The target is a CcdB family protein from Alteromonadaceae: MNFTQFSLCEAYEQRLVILTNTLFNDVESILVAPIQIQAERILIKGLQIPLIINDTNCYVDLLDIATISKKNIKPVACSDLSEYRTAIKAGLDLLIDGF

The starting antibody Fv, numbered sequentially along its heavy (H:) and light (L:) chains, with unprefixed residues belonging to the target: VH: QVQLQQSGAELVKPGASVKLSCKASGYTFTKFIMYWVKQRPGQGLEWIGEIQFYNGNTNFNEKFKSKATLTVDKSSSTAYMQLSSLTSEDSAVYYCTRGVTLAYWGQGTLVTVSA VL: DIQMTQSPASLSVSVGETVTITCRASENIDNGLAWYQQKQGKSPQLLVYAADYLGDGVPSRFSGSGSGTQYSLKINSLQSEDFGSYYCQHHEIGSYTFGGGTKLEIK

Backbone model:
């Protein structure tokens, strides 16, 4: 199954955003991060990226990034999180580079 | 493989509270989300809320925010829904369901509110 | 809140016929739509997710289509086991609104 970077999918009963660039659509393992409901939590700035879906406060959890087999993903709504590219990329840089 | 076993039917009086359970068995992953759905007799389906099993975070249909409380017990893989201040409008079958696509459904628990 | 308007409310048909059930969202839901079948006395079962993807084990005579605010479920060559109720649902974080349902009855 082909995937699109910054789209949502389901795997392992979790809602995930795909981080692997779509240019690498022939790989078997893809990098993902879960989408969590924020509720009353205080987010870790830069590493838990806030977003709003249907008036619900959520976040992309870069502290829980993982690789999964792309055969296990199921498409969900045509949600596109590419507007969060800069914040997500900065969070990955922070994890790797410290800044 | 995933099976959701819900607690048995409840007959309760108006004004009381009831706590329904939904136990996941088979292969389970603790980061799943449990959803709850209401269906009054002869009526359609109405979502109540969701709970992220890993962290206990909830989100509700505004209609049910003051009616329902969702909790989880990770050690037993069981989700709970408490319904408070019961009225006849709360008489329904209540389902738990799992998966972002709602692919796995419990068998339903009938709640009857009767004086 | 997003409203889901499902039609028809009921439909009386014979085995072998082709049926179409429609679902209209009050605003664009970007294919965040699922279809469920519920047989009398049973739990709902997923048929279609993300507007046009079949659930696991769902017969190919079922198909979903649509975009934006207009969605349809089509059942080709209706079988006797297909009678029951059908529900559409807006399915996205924060919004899991079901349509009012369509009861599919044997003629």
């Amino acid at each position: 199954m082909n995937f699109t970077q910054f789209s949502l999918c389901e795997a392992y009963e979790q809602r995930l955003v795909i981080l692997t660039n779509t240019l690498f659509n022939d790989v078997e393992s893809i990098l993902v991060a879960p989408i969590q409901i924020q509720a009353e939590r205080i987010l870790i700035k830069g590493l838990q990226i806030p977003l709003i879906i249907n008036d619900t406060n959520c976040y992309v959890d870069l502290l829980d990034i993982a690789t999964i087999s792309k055969k296990n993903i199921k498409p969900v709504a045509c949600s596109d999180l590419s507007e969060y590219r800069t914040a997500i990329k900065a969070g990955l840089d922070l994890l790797i580079d410290g800044f | 493989q995933v099976q959701l076993q819900q607690s048995g039917a409840e007959l309760v009086k108006p004004g009381a509270s009831v706590k329904l359970s939904c136990k996941a068995s088979g292969y389970t992953f603790t980061k799943f989300i449990m959803y709850w759905v209401k269906q009054r007799p002869g009526q359609g389906l109405e979502w109540i809320g969701e709970i992220q099993f890993y962290n206990g975070n909830t989100n509700f249909n505004e209609k049910f925010k003051s009616k329902a409380t969702l909790t989880v017990d990770k050690s037993s893989s069981t989700a709970y829904m408490q319904l408070s201040s019961l009225t006849s409008e709360d008489s329904a079958v209540y389902y738990c369901t799992r998966g972002v696509t709602l692919a796995y459904w419990g068998q339903g628990t009938l709640v009857t509110v009767s004086a | 809140d997003i409203q889901m308007t499902q039609s028809p409310a009921s439909l009386s048909v014979s085995v072998g016929e082709t049926v179409t059930i429609t679902c209209r969202a009050s605003e664009n839901i970007d294919n965040g739509l699922a279809w469920y079948q519920q047989k009398q006395g049973k739990s709902p079962q997923l048929l279609v997710y993300a507007a046009d993807y079949l659930g696991d084990g769902v017969p190919s005579r079922f198909s979903g289509s649509g975009s934006g605010t207009q969605y349809s479920l089509k059942i080709n060559s209706l079988q006797s086991e297909d009678f029951g109720s059908y529900y559409c649902q807006h399915h996205e974080i924060g919004s899991y609104t079901f349509g009012g349902g369509t009861k599919l009855e044997i003629k």

All structures and effects of sequence changes described here are computed predictions, not measurements.

## Variant 1: L:His91Val

For this binder, L:His91Val is predicted to help binding, and it becomes the reference. The CDR-L3 histidine only grazes Arg15 and Ala77, and valine makes no lasting target contact. A smaller, nonpolar side chain may fit the loop better, but the contacts do not explain the gain.

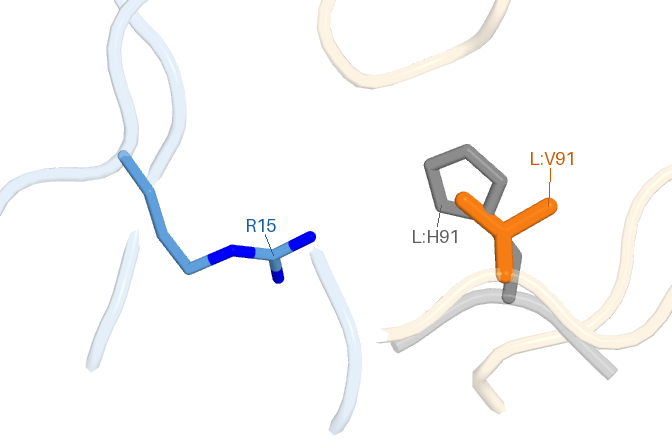
L:His91Val near Arg15, with the old side chain in gray, the new one in orange and target residues in blue. In every panel, a dashed line is a polar contact in that particular model; the text counts only contacts that most of the models share.

## Variant 2: H:Gln52Glu

With H:Gln52Glu, the binder ends up binding worse in the model, so glutamine stays. In CDR-H2, glutamine hydrogen-bonds to Gln36 and rests against Ile37. Glutamate touches both and bonds to the Ile37 backbone, but loses the bond to Gln36. A neutral amide, able to donate as well as accept hydrogen bonds, probably suits this site better than a charge.

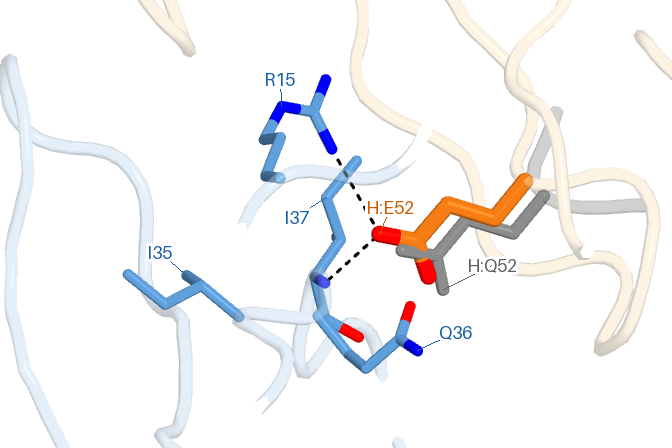
H:Gln52Glu beside Gln36 and Ile37.

## Variant 3: H:Arg98Tyr and L:Gly94Glu

The model suggests that H:Arg98Tyr with L:Gly94Glu leaves affinity far lower, and both are dropped. In the reference, the CDR-H3 arginine forms a salt bridge with Glu13, while the CDR-L3 glycine brushes Asn54 and Thr56. The variant yields no reliable bound arrangement, so its contacts cannot be read. Removing the positive charge or crowding the glycine site could each be responsible.

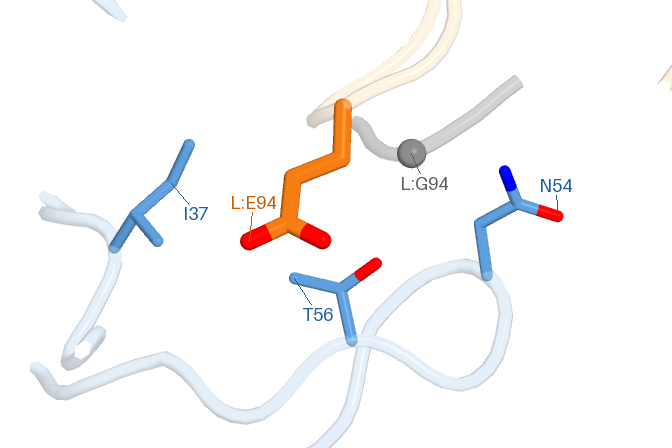
L:Gly94Glu with Ile37, Asn54 and Thr56.

## Variant 4: H:Ala103Glu and L:Asp30Asn

Together, H:Ala103Glu and L:Asp30Asn are predicted to enhance affinity, giving a new reference. The CDR-H3 alanine has no steady partner, whereas glutamate forms a salt bridge with Lys74. In CDR-L1, asparagine keeps the aspartate's packing and backbone hydrogen bond with Cys78. The added charge pair is a plausible cause, though neither edit is tested alone.

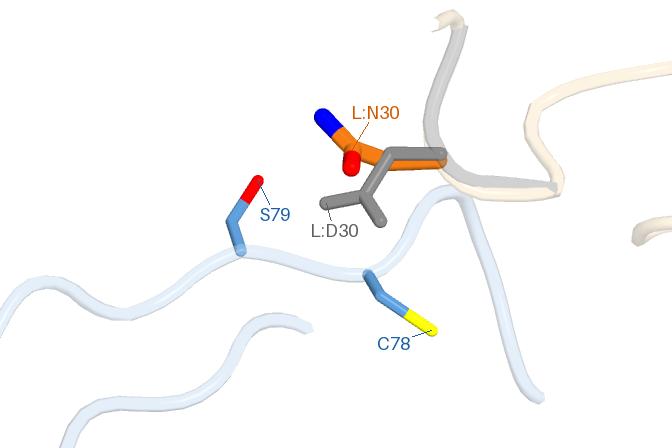
L:Asp30Asn beside Cys78 and Ser79.

## Variant 5: H:Tyr54Phe and H:Asn59Gly

For H:Tyr54Phe with H:Asn59Gly, the computed verdict is neutral, and the reference stands. Both lie in CDR-H2. Phenylalanine, lacking the hydroxyl, gives up the tyrosine's hydrogen bond and packing with Gln36. Glycine skims Ile37 much as asparagine does. New contacts from H:Ile33 and H:Glu50 to Arg15 may offset the loss.

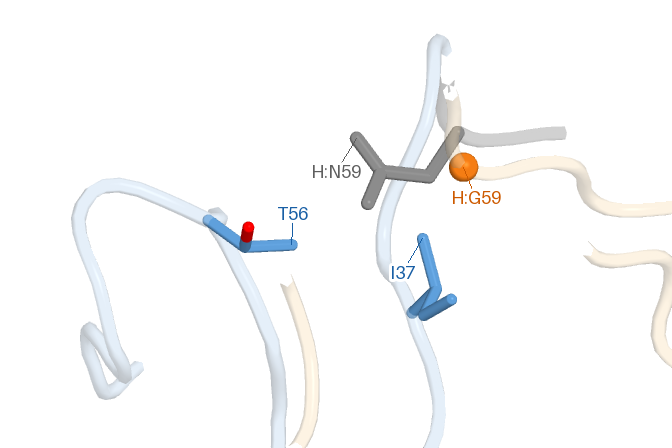
H:Asn59Gly near Ile37 and Thr56.

## Variant 6: H:Phe32Leu

H:Phe32Leu is modelled as affinity-preserving and is not adopted. The CDR-H1 ring lies against Glu13, which leucine hardly reaches. Hydrogen bonds appear elsewhere, from H:Gln52 to the Ile37 backbone and from the H:Val100 backbone to Glu10. The ring's contact seems either modest in value or easily compensated.

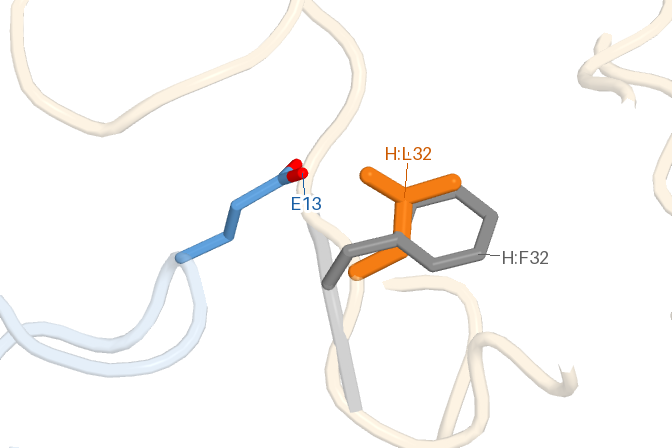
H:Phe32Leu next to Glu13.

## Variant 7: L:Gly55Glu and L:Glu92Asp

L:Gly55Glu and L:Glu92Asp together help predicted binding, and both enter the reference. In CDR-L2, glutamate replaces a glycine with no stable target contact and gives Lys74 another acidic partner. In CDR-L3, the shorter aspartate trades a salt bridge with Arg15 and packing on Ile53 for a hydrogen bond to Asn54. Arg15 now pairs with H:Glu50 and touches H:Ile33, so the gain may reflect better charge pairing at both basic residues.

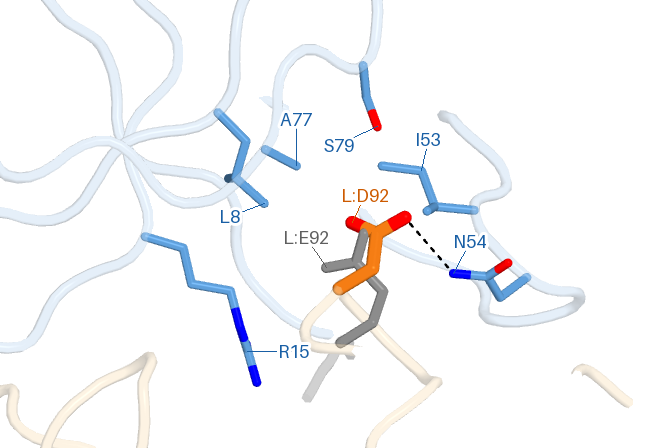
L:Glu92Asp among Arg15, Ile53 and Asn54.

## Variant 8: H:Val100Lys

With H:Val100Lys, the binder ends up with far worse predicted binding, so valine remains. This CDR-H3 valine nestles among Glu10, Gln14, Arg15 and Val76, and its backbone hydrogen-bonds to Glu10. Lysine loses that bond and the Gln14 contact, and brings a positive charge close to Arg15. Despite the nearby acid, the site appears to prefer a compact, uncharged side chain.

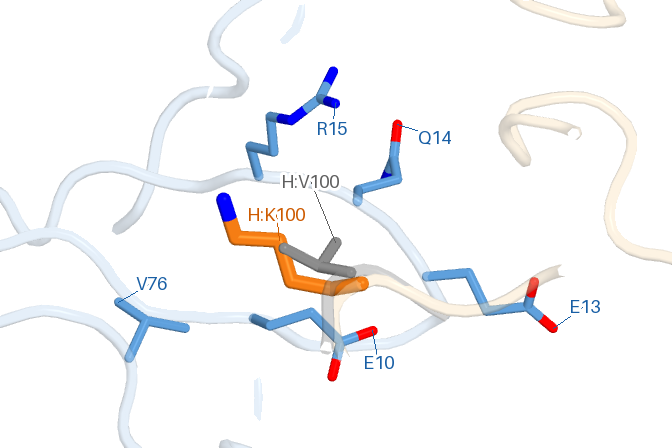
H:Val100Lys among Glu10, Gln14, Arg15 and Val76.

## Variant 9: H:Phe29Ser and H:Gln52Asn

The model suggests that H:Phe29Ser with H:Gln52Asn raises affinity, and this becomes the reference. Serine in CDR-H1 gives up the phenylalanine's packing on Tyr12 and Gln14. Asparagine lets go of Ile37 but, unlike the earlier glutamate, keeps the hydrogen bond to Gln36. That fits a preference for an amide at H:52, although a net loss of contacts leaves the improvement unexplained.

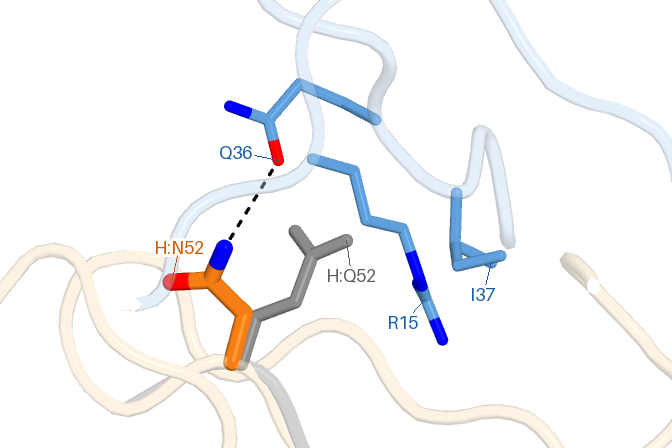
H:Gln52Asn beside Gln36 and Ile37.

## Variant 10: H:Arg98Thr and H:Tyr104Trp

The CDR-H3 pair H:Arg98Thr and H:Tyr104Trp is predicted to reduce affinity sharply and is discarded. Threonine loses the arginine's salt bridge and packing with Glu13, and tryptophan lacks even the tyrosine's faint contact there. H:Ile33 and H:Glu50 also release Arg15. Both variants that remove H:Arg98 fare very poorly, which suggests its charge matters, though each carries a second edit.

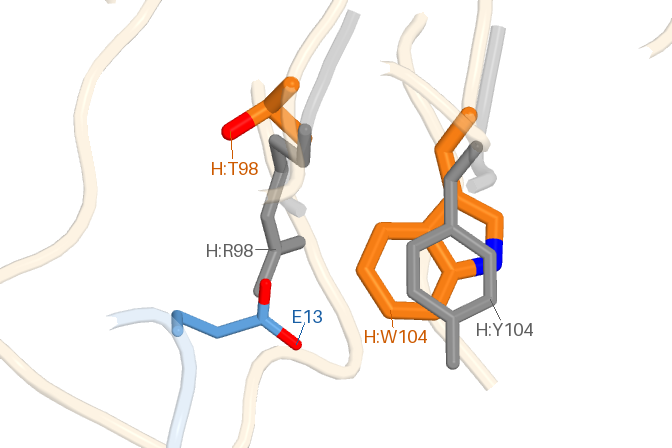
H:Arg98Thr and H:Tyr104Trp near Glu13.

## Variant 11: H:Phe32Trp

For H:Phe32Trp, the predicted verdict is neutral, and phenylalanine is kept. The larger ring leans on Glu13 just as the smaller one does. With leucine also tolerated, this position seems to accept hydrophobic side chains of several sizes without rewarding extra bulk.

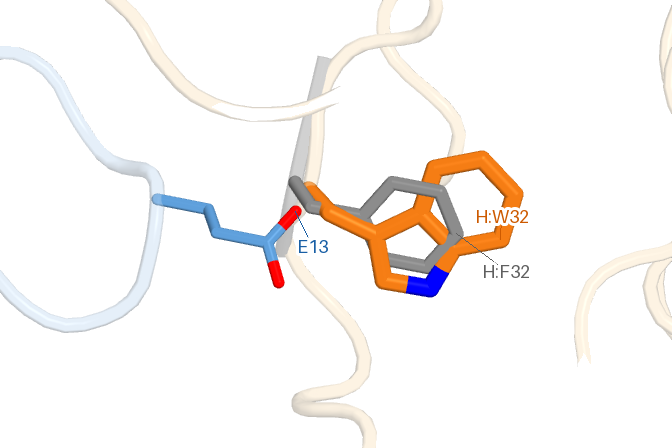
H:Phe32Trp next to Glu13.

## Variant 12: H:Thr58Ile and L:Gly32Phe

The combination of H:Thr58Ile and L:Gly32Phe is modelled as affinity-lowering, leaving the reference unchanged. Isoleucine in CDR-H2 loses the threonine's marginal contact with Ile37. In CDR-L1, phenylalanine presses on Val76 and Ala77, which glycine only skirts. Meanwhile Arg15 loses H:Ile33, H:Glu50 and H:Val100 and pairs with L:Asp92 instead. The ring may gain its packing by disturbing this neighbouring cluster.

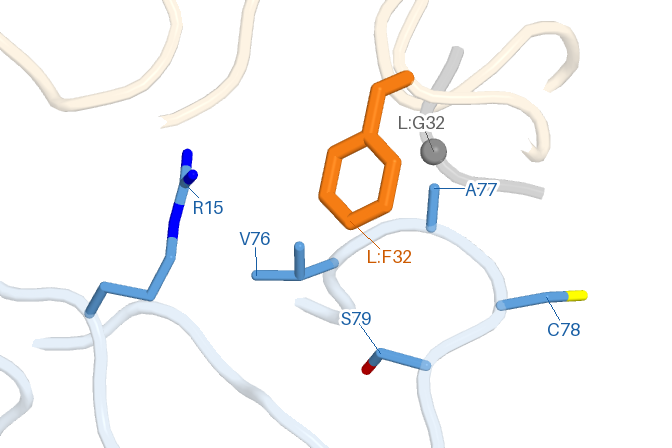
L:Gly32Phe with Arg15, Val76 and Ala77.

## Variant 13: L:Asn30Asp and L:Asp92Glu

For this binder, L:Asn30Asp with L:Asp92Glu hinders predicted binding, and neither reversion is kept. Aspartate at L:30 still touches Cys78 and adds a backbone hydrogen bond to it. Glutamate at L:92 leaves Asn54 for Arg15 and Ile53, while H:Glu50 and H:Ile33 lose Arg15. This mirrors variant 7 and suggests that Arg15 is better paired with the heavy chain, though the L:30 edit may contribute.

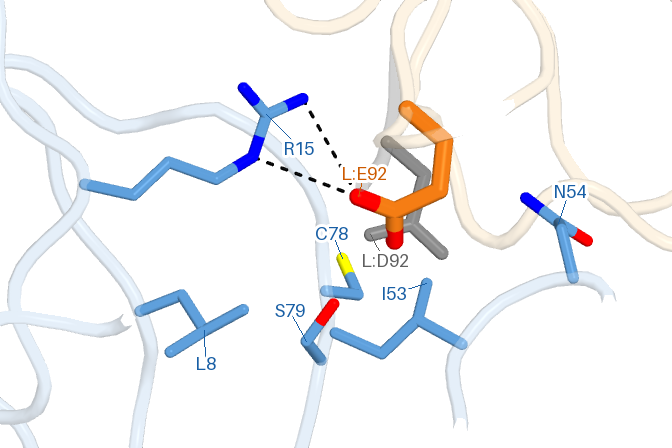
L:Asp92Glu among Arg15, Ile53 and Asn54.

## Variant 14: L:Tyr53Gln and L:Tyr96Lys

With L:Tyr53Gln and L:Tyr96Lys, the binder ends up binding worse in the model, and both tyrosines stay. Glutamine in CDR-L2 preserves contact with Pro75, though without a ring to lay against it. Lysine in CDR-L3 loses the tyrosine's hydrogen bond to Arg15, which also parts from H:Ile33 and H:Glu50. Replacing a partner of arginine with a like charge is a plausible, unisolated cause.

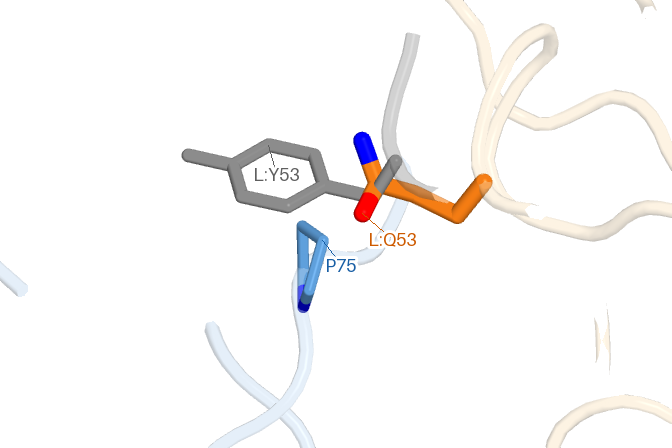
L:Tyr53Gln beside Pro75.

## Variant 15: L:Gly32Trp and L:Ile93Tyr

The model suggests that L:Gly32Trp with L:Ile93Tyr leaves affinity much lower, so both are rejected. Tryptophan spreads across Leu8, Ile53 and Val76 to Cys78. The CDR-L3 isoleucine fits among Leu8, Arg15, Ile35 and Ile53, whereas tyrosine shifts from Leu8 and Ile35 toward Ile37, Thr56 and Cys58. Its backbone hydrogen bond moves from Asn54 to Thr56, and H:Ile33 and H:Glu50 again lose Arg15. The large rings probably distort the fit despite their broad contact.

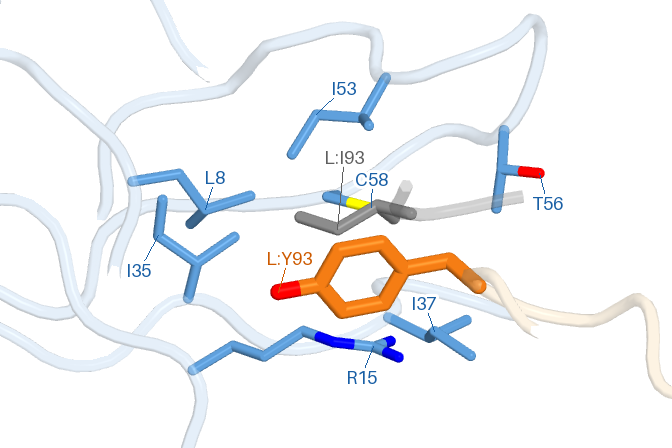
L:Ile93Tyr among Leu8, Arg15, Ile35, Ile37, Ile53, Thr56 and Cys58.

## Variant 16: H:Ile33Leu and H:Asn55Asp

H:Ile33Leu with H:Asn55Asp is predicted to be affinity-neutral and is not carried forward. Leucine in CDR-H1 maintains packing on Arg15 and adds a backbone hydrogen bond with Glu13. In CDR-H2, aspartate loses the asparagine's fleeting contacts with Gln36 and Arg41, and H:Asn57 loses its bond to the Ile37 backbone. These small changes may cancel.

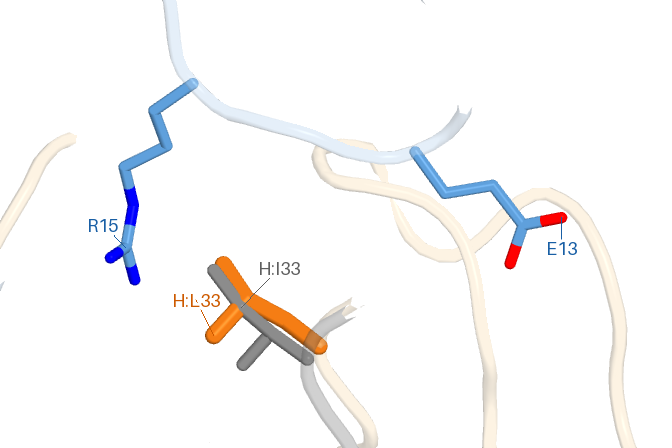
H:Ile33Leu beside Glu13 and Arg15.

## The resulting design

The best design is variant 9, which has a confidently modelled interface and is predicted to bind far better than the start. It carries H:Phe29Ser, H:Gln52Asn, H:Ala103Glu, L:Asp30Asn, L:Gly55Glu, L:His91Val and L:Glu92Asp.

Its sequence: VH: QVQLQQSGAELVKPGASVKLSCKASGYTSTKFIMYWVKQRPGQGLEWIGEINFYNGNTNFNEKFKSKATLTVDKSSSTAYMQLSSLTSEDSAVYYCTRGVTLEYWGQGTLVTVSA VL: DIQMTQSPASLSVSVGETVTITCRASENINNGLAWYQQKQGKSPQLLVYAADYLEDGVPSRFSGSGSGTQYSLKINSLQSEDFGSYYCQHVDIGSYTFGGGTKLEIK

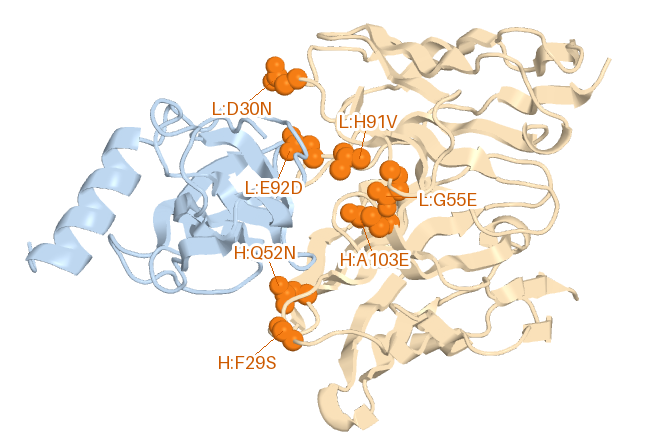
The whole final complex, with the target in pale blue, the binder in pale orange and side chains that differ from the start as orange spheres.

## What the target wants

The predictions favor complementary charges: arginine at H:98 for Glu13, and glutamates at H:103 and L:55 for Lys74. Around Arg15, they favor glutamate at H:50, tyrosine at L:96, an aliphatic residue at H:33 and compact valine at H:100. Isoleucine at L:93 suits the patch of Leu8, Ile35 and Ile53. Short polar side chains serve nearby, with asparagine at H:52 for Gln36 and aspartate at L:92 for Asn54. Several of these preferences rest on paired edits and are correspondingly tentative.

The predictions disfavor removing H:Arg98, placing lysine near Arg15, putting glutamate at H:52 and adding large rings at L:32 or L:93. Extra contact area does not appear to repay disruption of the cluster around Arg15.